# Side-chain swaps in a minibinder for an actinomycete xyloglucanase

The target is a xyloglucanase from Actinomycetes, possibly a single domain of the enzyme.

Target sequence: MPAGARVESDRVAARTVYAFAAGTFYVSTDGGASFTAAATGLPAEGDVRFQAVPGIAGDVWLAGGKTGLAYGMWRSTDGGATFARLRGVDEADNVGFGKAAPGRAYPAVFSSAKVRGVRGVFRSDDAGRRWVRVNDDRHQWAWTGAAITGDPRVHGRVYVGTNGRGIIVGDLH

Starting binder: VLFSFEDLNGTYSGAEFDEETGYLYFVYVYDDGSKEVRAYKVDEDGNFISTDSRDEVERIDLR

Modelled complex:
């Protein structure tokens, strides 16, 4: 595993740790003492971030890449052994989770993304099948970085760390 | 759309919300590569009760 790999723990399985570097996803099952290459073919260039889903073992979302190369959003439901690219997400710069919509068990998923040609901040309430743009054109956050999370207490509330604009707090009204 | 660069001396690198405590955490990475965690107590209405005074907070209504 290369030096400087990004590392995150699974949110349920105590000894499972994930890492990513240069297009390769790595998995440890010994608490981070050793890592095995598990998945390849992910973006090798550009900024890439991944997050394990709170409360669900082996569910991992990955976002990032570089214009002109692999760029988008991927999800694993098997502990990082395989990833599937989300159709319709052309580019994604981050991924975060928040409270599930009323009547849903799966967390809301937030991303600063380009979805079917439209750049914005998006929410999915159905694990990435459909995306709703949550910002309007007056709040164009194409400059958002990697820092995004939903509020686990309130559906639709999202926090975004920006480059030069401070912190954005978005709420449904 | 153009952003103002006032007070820009780093970027937010990651975020997490701790539901148990009501604290929002950002990892902030300075231009020299040093890092810190900025922590904010956020009430049930989304108001920042305790904040690092170096951050501006903008609230918006979403769709």
């Amino acid at each position: 595993m290369p030096a400087g790999a990004r590392v995150e723990s699974d949110r349920v399985a105590a000894r499972t740790v994930y890492a990513f570097a240069a297009g390769t996803f790595y998995v440890s099952t010994d608490g981070g003492a050793s890592f095995t290459a598990a998945a390849t073919g992910l973006p090798a260039e550009g900024d890439v971030r991944f997050q394990a889903v709170p409360g669900i073992a082996g569910d991992v979302w990955l976002a990032g890449g570089k214009t002109g190369l692999a760029y988008g959003m991927w999800r694993s439901t098997d502990g990082g052994a395989t990833f599937a690219r989300l159709r319709g997400v052309d580019e994604a710069d981050n991924v975060g989770f928040g409270k599930a919509a009323p009547g849903r068990a799966y967390p809301a998923v937030f991303s600063s993304a380009k979805v079917r040609g439209v750049r914005g901040v998006f929410r999915s309430d159905d694990a990435g099948r459909r995306w709703v743009r949550v910002n309007d054109d007056r709040h164009q956050w194409a400059w958002t970085g990697a820092a995004i999370t939903g509020d686990p207490r309130v559906h639709g509330r999202v926090y975004v760390g920006t480059n030069g604009r401070g912190i954005i707090v978005g709420d449904l009204h | 759309v153009l952003f103002s660069f006032e007070d820009l001396n780093g970027t937010y690198s990651g975020a997490e919300f701790d539901e148990e405590t009501g604290y929002l955490y950002f990892v902030y990475v300075y231009d020299d590569g040093s890092k810190e965690v900025r922590a904010y107590k956020v009430d049930e209405d989304g108001n920042f009760i305790s904040t690092d005074s170096r951050d501006e907070v903008e609230r918006i209504d979403l769709r």

All structures and binding outcomes here are computed predictions, not experimental measurements.

## E44D

Glu44, in a binder loop, has a backbone hydrogen bond with the target's Arg157. Shortening it to aspartate leaves predicted binding essentially unchanged. Asp44 keeps that bond and adds a salt bridge to the target's Arg153, perhaps too exposed to be worth much. The starting binder remains the best design so far.

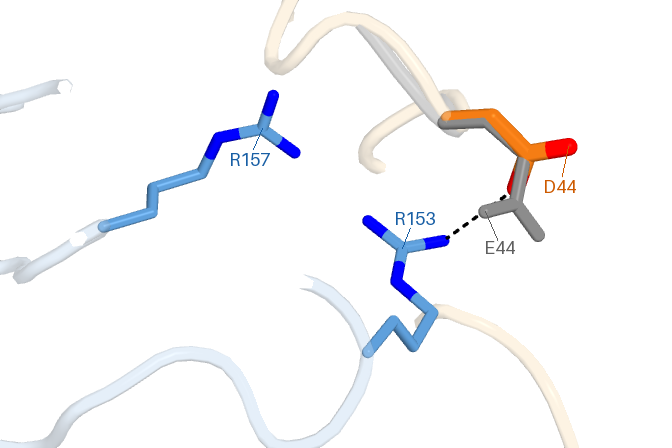
E44D beside target Arg153 and Arg157, with the old side chain gray, the new one orange and target residues blue. The close-ups each come from a single predicted structure, whose polar contacts are dashed; the discussion ignores those that don't recur across predictions.

## S13D, E44D and E56K

E44D returns with two other swaps. Ser13, in the binder's first strand, has a backbone hydrogen bond with target Arg49, while Glu56 pairs its backbone with that of target Ile167.

Predicted affinity rises, and all three swaps are carried forward. Asp13 adds salt bridges to the target's Arg6 and Arg49, Asp44 again reaches Arg153, and Lys56 preserves the backbone pairing. An acid between arginines is the likeliest source of the gain, though S13D and E56K are not tested apart.

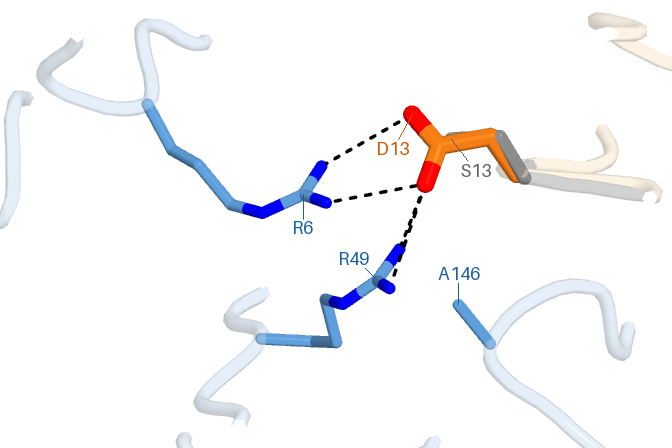
S13D with target Arg6, Arg49 and Ala146.

## G46W, V57I and I60L

Binder Gly46 and Val57 only graze the target, both near Val169. Ile60, in the fifth strand, rests against target His139, Trp141 and Ile168 and pairs its backbone with Val169 and Asp171.

The combination is computed to be strongly unfavorable and is dropped. Ile57 and Leu60 behave like their predecessors. Trp46 presses on target Arg157, Val169 and Asp171, while binder residues 43 and 44 lose their backbone hydrogen bonds to the target. Replacing a flexible glycine with a bulky ring may distort the adjoining loop.

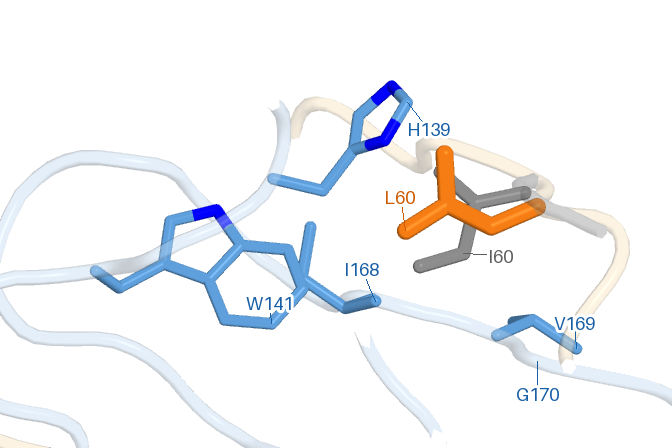
I60L among target His139, Trp141, Ile168, Val169 and Gly170.

## V42Q and I60V

Binder Val42 lies against target Tyr159 and has a backbone hydrogen bond with Arg153. It becomes glutamine, while Ile60, over target His139, Trp141 and Ile168, becomes valine.

This design is less likely to bind, by the model, than the best design so far. Gln42 gives up both interactions, and binder residues 43 and 44 also release Arg153. Val60 loses only Ile168. The polar glutamine seems poorly suited to covering a tyrosine ring, and neither swap is kept.

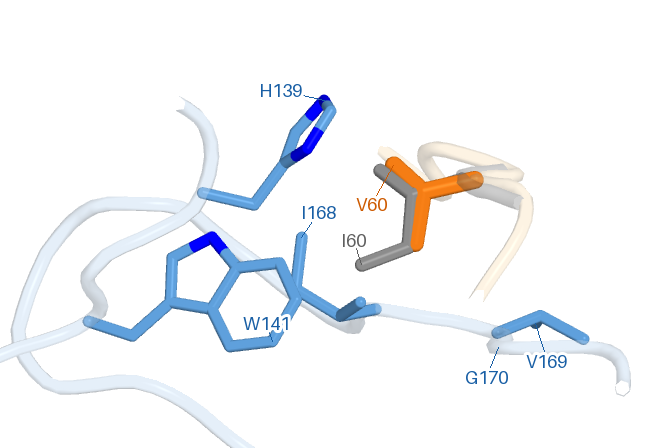
I60V with target His139, Trp141 and Ile168 nearby.

## Y40M and D43W

In the binder's third strand, Tyr40 touches target Ile167 and Asp43 has a backbone hydrogen bond with Arg153. Swapping both is predicted to diminish binding, so the pair is set aside. Met40 still meets Ile167, and Trp43 adds a backbone bond with target Arg157, although binder Asp45 loses its own. The contacts explain little, but removing an acid near arginines may be costly.

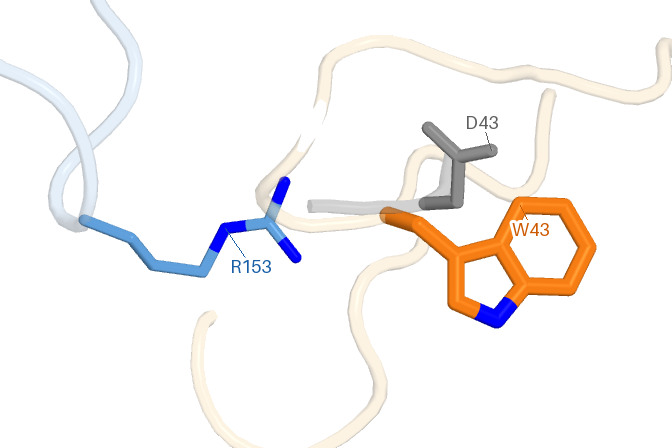
D43W next to target Arg153.

## G22Q, F26Y and L62V

Binder Gly22 just brushes target Arg153. Phe26, in the second strand, covers target Ala147, Val160, Gly161 and Ile167, and Leu62 sits on target Val134, Gly170 and Asp171.

Predicted affinity falls, and the design is discarded. Gln22 stays peripheral. Val62 adds contact with target Leu172 but loses backbone pairing with His173. Tyr26 retains only Ile167, suggesting that its hydroxyl fits badly on this nonpolar patch, though the other swaps may share the cost.

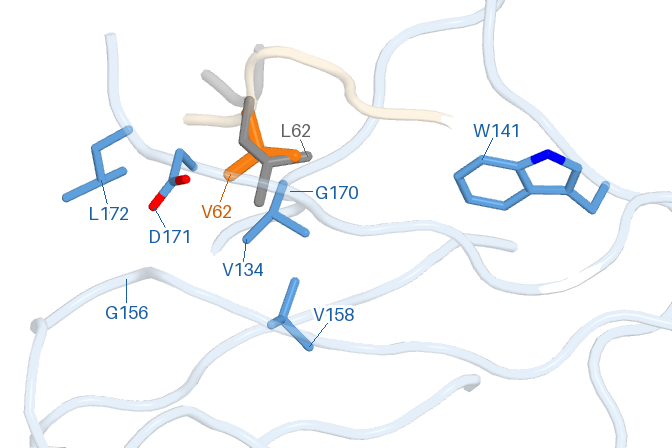
L62V with target Val134, Gly170, Asp171 and Leu172.

## Y12L, A15H and D45Y

Binder Tyr12 lies across target Gly161, Thr162, Gly166 and Ile167, and Ala15 nestles against target Ala147, Ile148 and Thr149. Asp45 has a backbone hydrogen bond with target Arg157.

Predicted binding is sharply reduced, and none of the swaps is kept. Leu12 trades most of the tyrosine's footprint for target Ala147 and backbone bonds with Arg49 and Asn163. His15 hydrogen-bonds to the Ile148 backbone, and Tyr45 keeps its link to Arg157. The new bonds probably cannot offset losing a flat ring over glycines and crowding an alanine site.

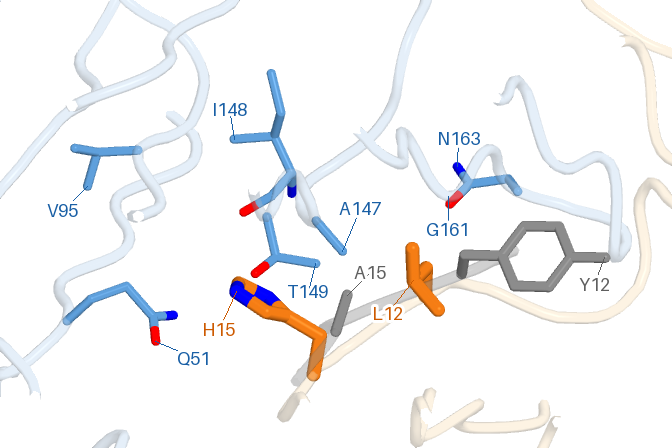
Y12L and A15H near target Ala147, Ile148, Thr149, Gly161 and Asn163.

## F17L, L24H and L62P

Binder Phe17 contacts target Asp151, Pro152, Arg153 and Tyr159, and Leu24 also leans on Tyr159. Leu62 pairs its backbone with target Asp171 and His173.

These swaps are predicted to diminish binding greatly and are abandoned. The model finds no reliable placement for the binder, so new contacts cannot be read. Proline lacks the amide hydrogen used in strand pairing, and histidine adds polarity to a hydrophobic contact; either could contribute.

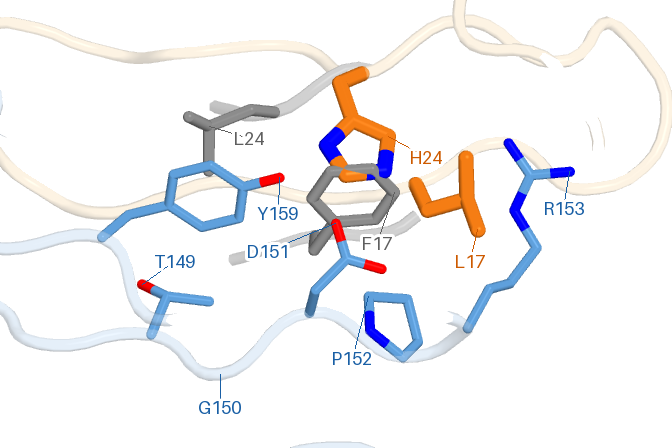
F17L and L24H with target Asp151, Pro152, Arg153 and Tyr159.

## I60V

Here the only swap is at binder Ile60, which touches target His139, Trp141 and Ile168. Predicted affinity holds about level, and isoleucine stays. Val60 loses Ile168 but preserves the backbone pairing, which appears to matter more than the missing carbon. This points to V42Q as the liability in the earlier pair.

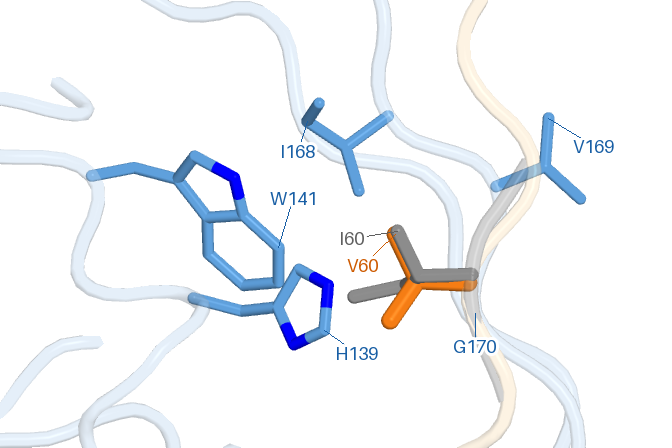
I60V against target His139, Trp141 and Ile168.

## A15R

Binder Ala15, on target Ala147, Ile148 and Thr149, becomes arginine. The swap is computed to be unfavorable and is not adopted. Arg15 hydrogen-bonds to target Gln51 and the Ile148 backbone, but leaves Ala147 and brings its charge close to target Arg11. Repulsion may play a part, and together with the histidine design this suggests a site best suited to a small residue.

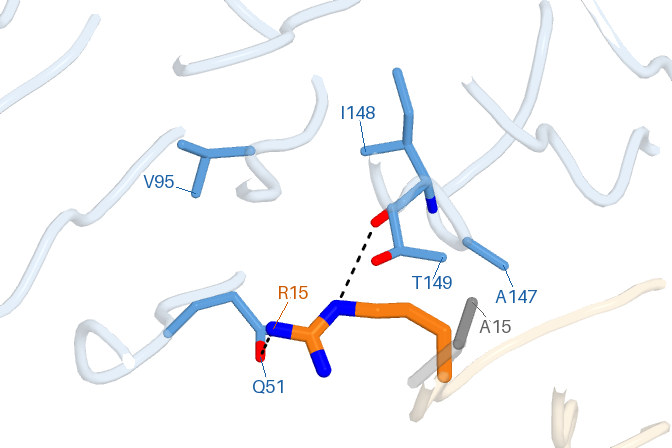
A15R with target Gln51, Ala147, Ile148 and Thr149.

## G14S and R59K

Binder Gly14 makes glancing contact with target Ala147. Arg59 rests on target Val169 and forms a salt bridge with Asp171, but also lies near the positive Arg157.

Predicted binding is improved, making this the best design so far. Ser14 remains at the fringe of Ala147. Lys59 keeps Val169 while shedding both the salt bridge and the close approach to Arg157. Relief of repulsion could explain the gain, as could serine's greater preference for a strand.

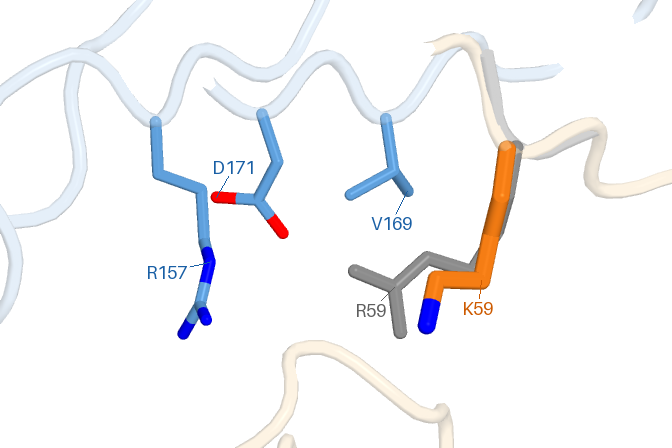
R59K near target Arg157, Val169 and Asp171.

## F48M, E58K and R63Y

Phe48, in the binder's fourth strand, covers target Tyr159, Ile167 and Val169. Glu58 touches target Ile168 and pairs its backbone with Ile167 and Val169, while Arg63 pairs with target Val134, close to Arg133.

By the model, the resulting design is less likely to bind, and it goes no further. Tyr63 gains a hydrogen bond to target Asp136, but Met48 loses Tyr159 and Lys58 loses Ile168. Thinner packing may be responsible, along with placing lysine near target Arg165, a salt-bridge partner of Glu58 in the starting complex.

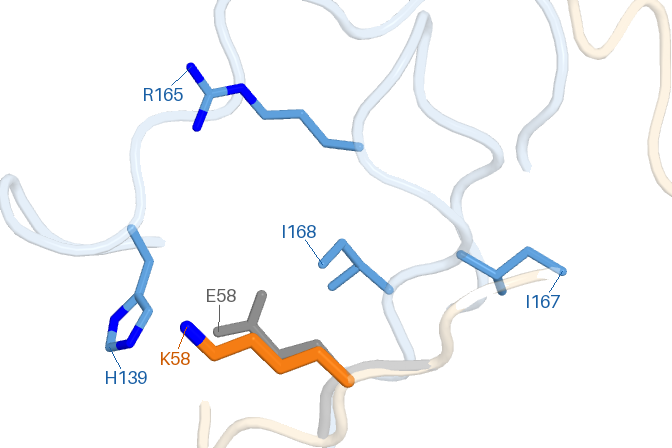
E58K with target His139, Arg165, Ile167 and Ile168.

## F17M and G22R

Binder Phe17 spans target Asp151, Pro152, Arg153 and Tyr159, while Gly22 scarcely reaches Arg153. With both swapped, predicted binding is about the same, so the best design so far stands. Met17 holds only Pro152 and Tyr159. Arg22 forms a salt bridge with Asp151 but approaches the target's Arg153 and Arg157, so gains and losses plausibly cancel.

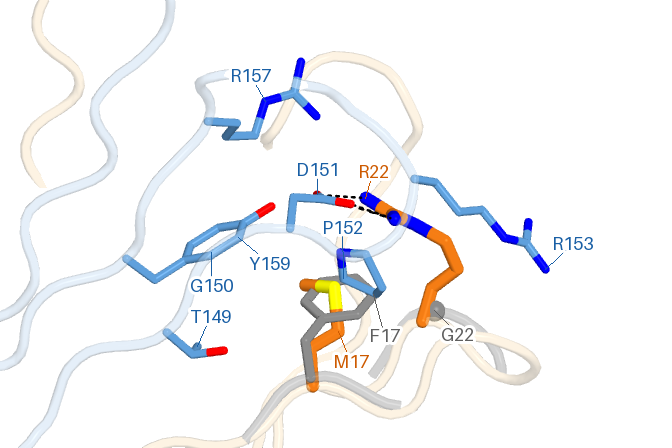
F17M and G22R around target Asp151, Pro152, Arg153, Arg157 and Tyr159.

## I60V alongside Ser14 and Lys59

Binder Ile60 now contacts target His139 and Ile168. Valine again makes no clear difference to predicted affinity and is not retained. It touches Trp141 in place of Ile168, and the unchanged backbone pairing probably accounts for the tolerance.

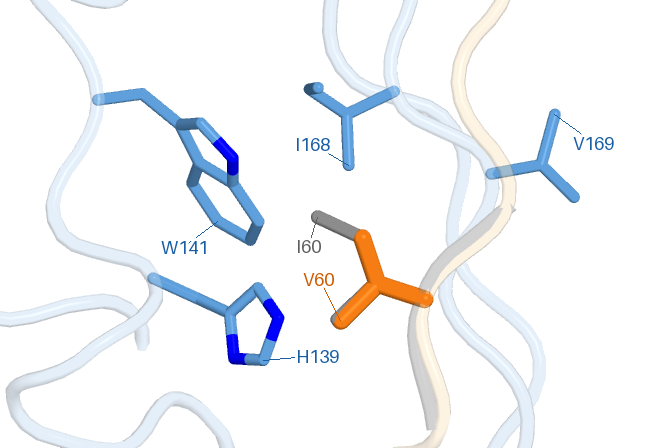
I60V with target His139, Trp141, Ile168 and Val169.

## F48L

Binder Phe48, on target Tyr159, Ile167 and Val169, becomes leucine. This swap is predicted to boost binding and joins the best design so far. Leu48 reaches the same residues, including the Tyr159 that methionine missed. The contacts alone do not explain the gain; a compact, branched side chain may simply fit more comfortably.

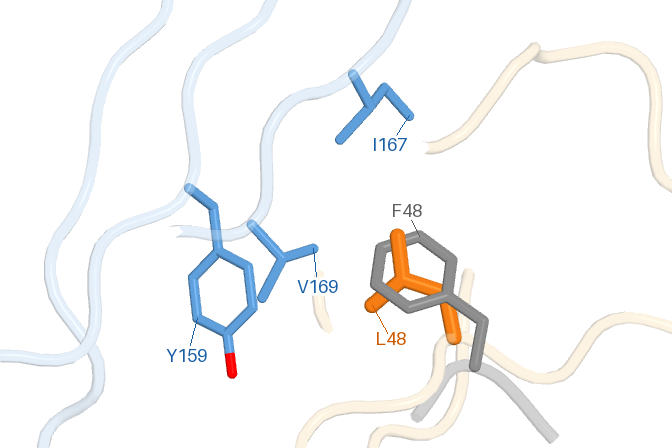
F48L over target Tyr159, Ile167 and Val169.

## F26M

Binder Phe26 covers target Ala147, Val160, Gly161 and Ile167. With methionine there, predicted affinity falls, so phenylalanine stays. Met26 loses Ala147 and Val160, as tyrosine did, and binder Leu48 slips off target Val169. This patch seems to prefer a broad, wholly nonpolar ring.

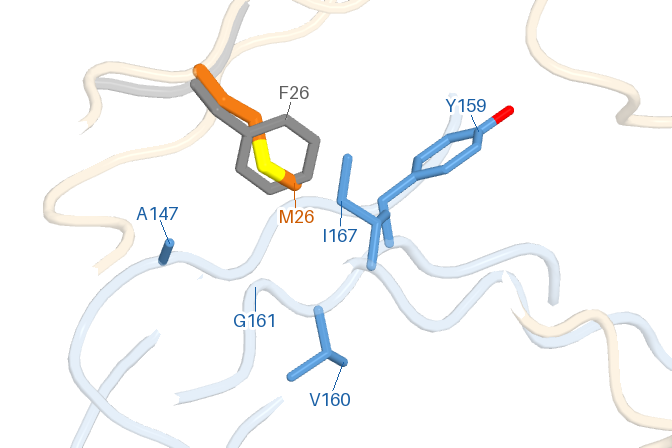
F26M with target Ala147, Val160, Gly161 and Ile167.

## I60V alongside Leu48

In this background, the side chain of binder Ile60 rests only on target His139. Predicted binding is effectively unchanged by valine, which is not carried forward. Val60 adds target Trp141 and keeps the backbone bonds, again suggesting that either branched residue serves.

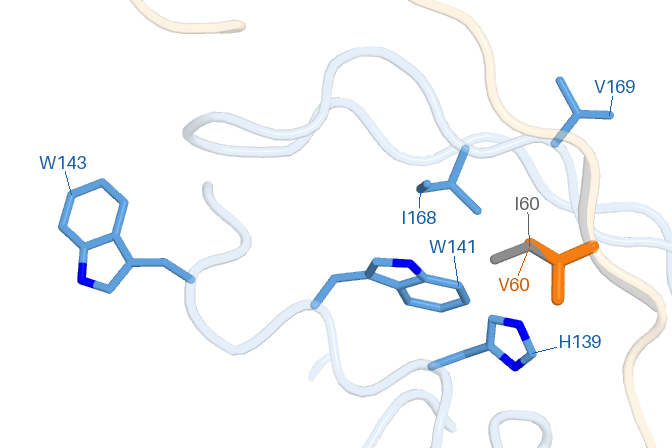
I60V near target His139, Trp141 and Val169.

## The resulting design

The best design overall carries S13D, G14S, E44D, F48L, E56K and R59K. It is far more likely to bind, by the model, than the starting binder, and its interface is predicted with confidence.

Final binder: VLFSFEDLNGTYDSAEFDEETGYLYFVYVYDDGSKEVRAYKVDDDGNLISTDSRDKVEKIDLR

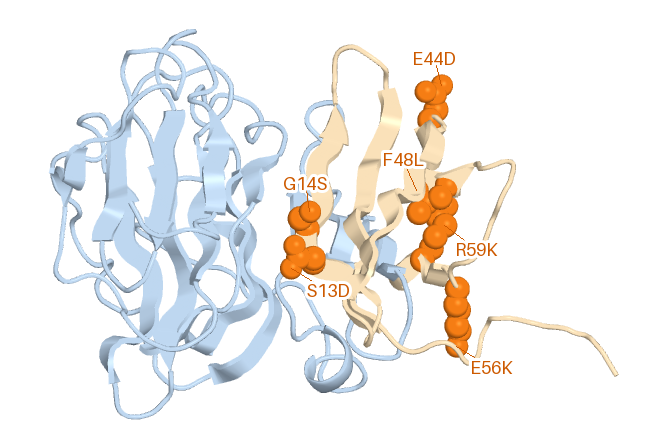
The final complex, with the target pale blue, the binder pale orange and side chains that differ from the start as orange spheres.

## What this target wants from a binder

The predictions favor an extended binder segment, residues 56 to 63, that pairs its backbone with target Ile167, Val169, Asp171 and Val134. Isoleucine and valine do equally well at position 60, while proline in this segment is suspect.

They also favor nonpolar cover for the target surface around Tyr159, Gly161 and Ile167. Single swaps support phenylalanine at binder position 26, leucine at 48 and a small alanine at 15. Less direct evidence supports tyrosine at 12, valine at 42 and glycine at 46.

Around this core the target is rich in arginine. The favored design sets Asp13 against target Arg6 and Arg49 and has lysine at 59, clear of Arg157, although both arrived with other swaps. The model argues against bulky residues at 15, polar groups on the hydrophobic patch, and trading close packing for extra hydrogen bonds.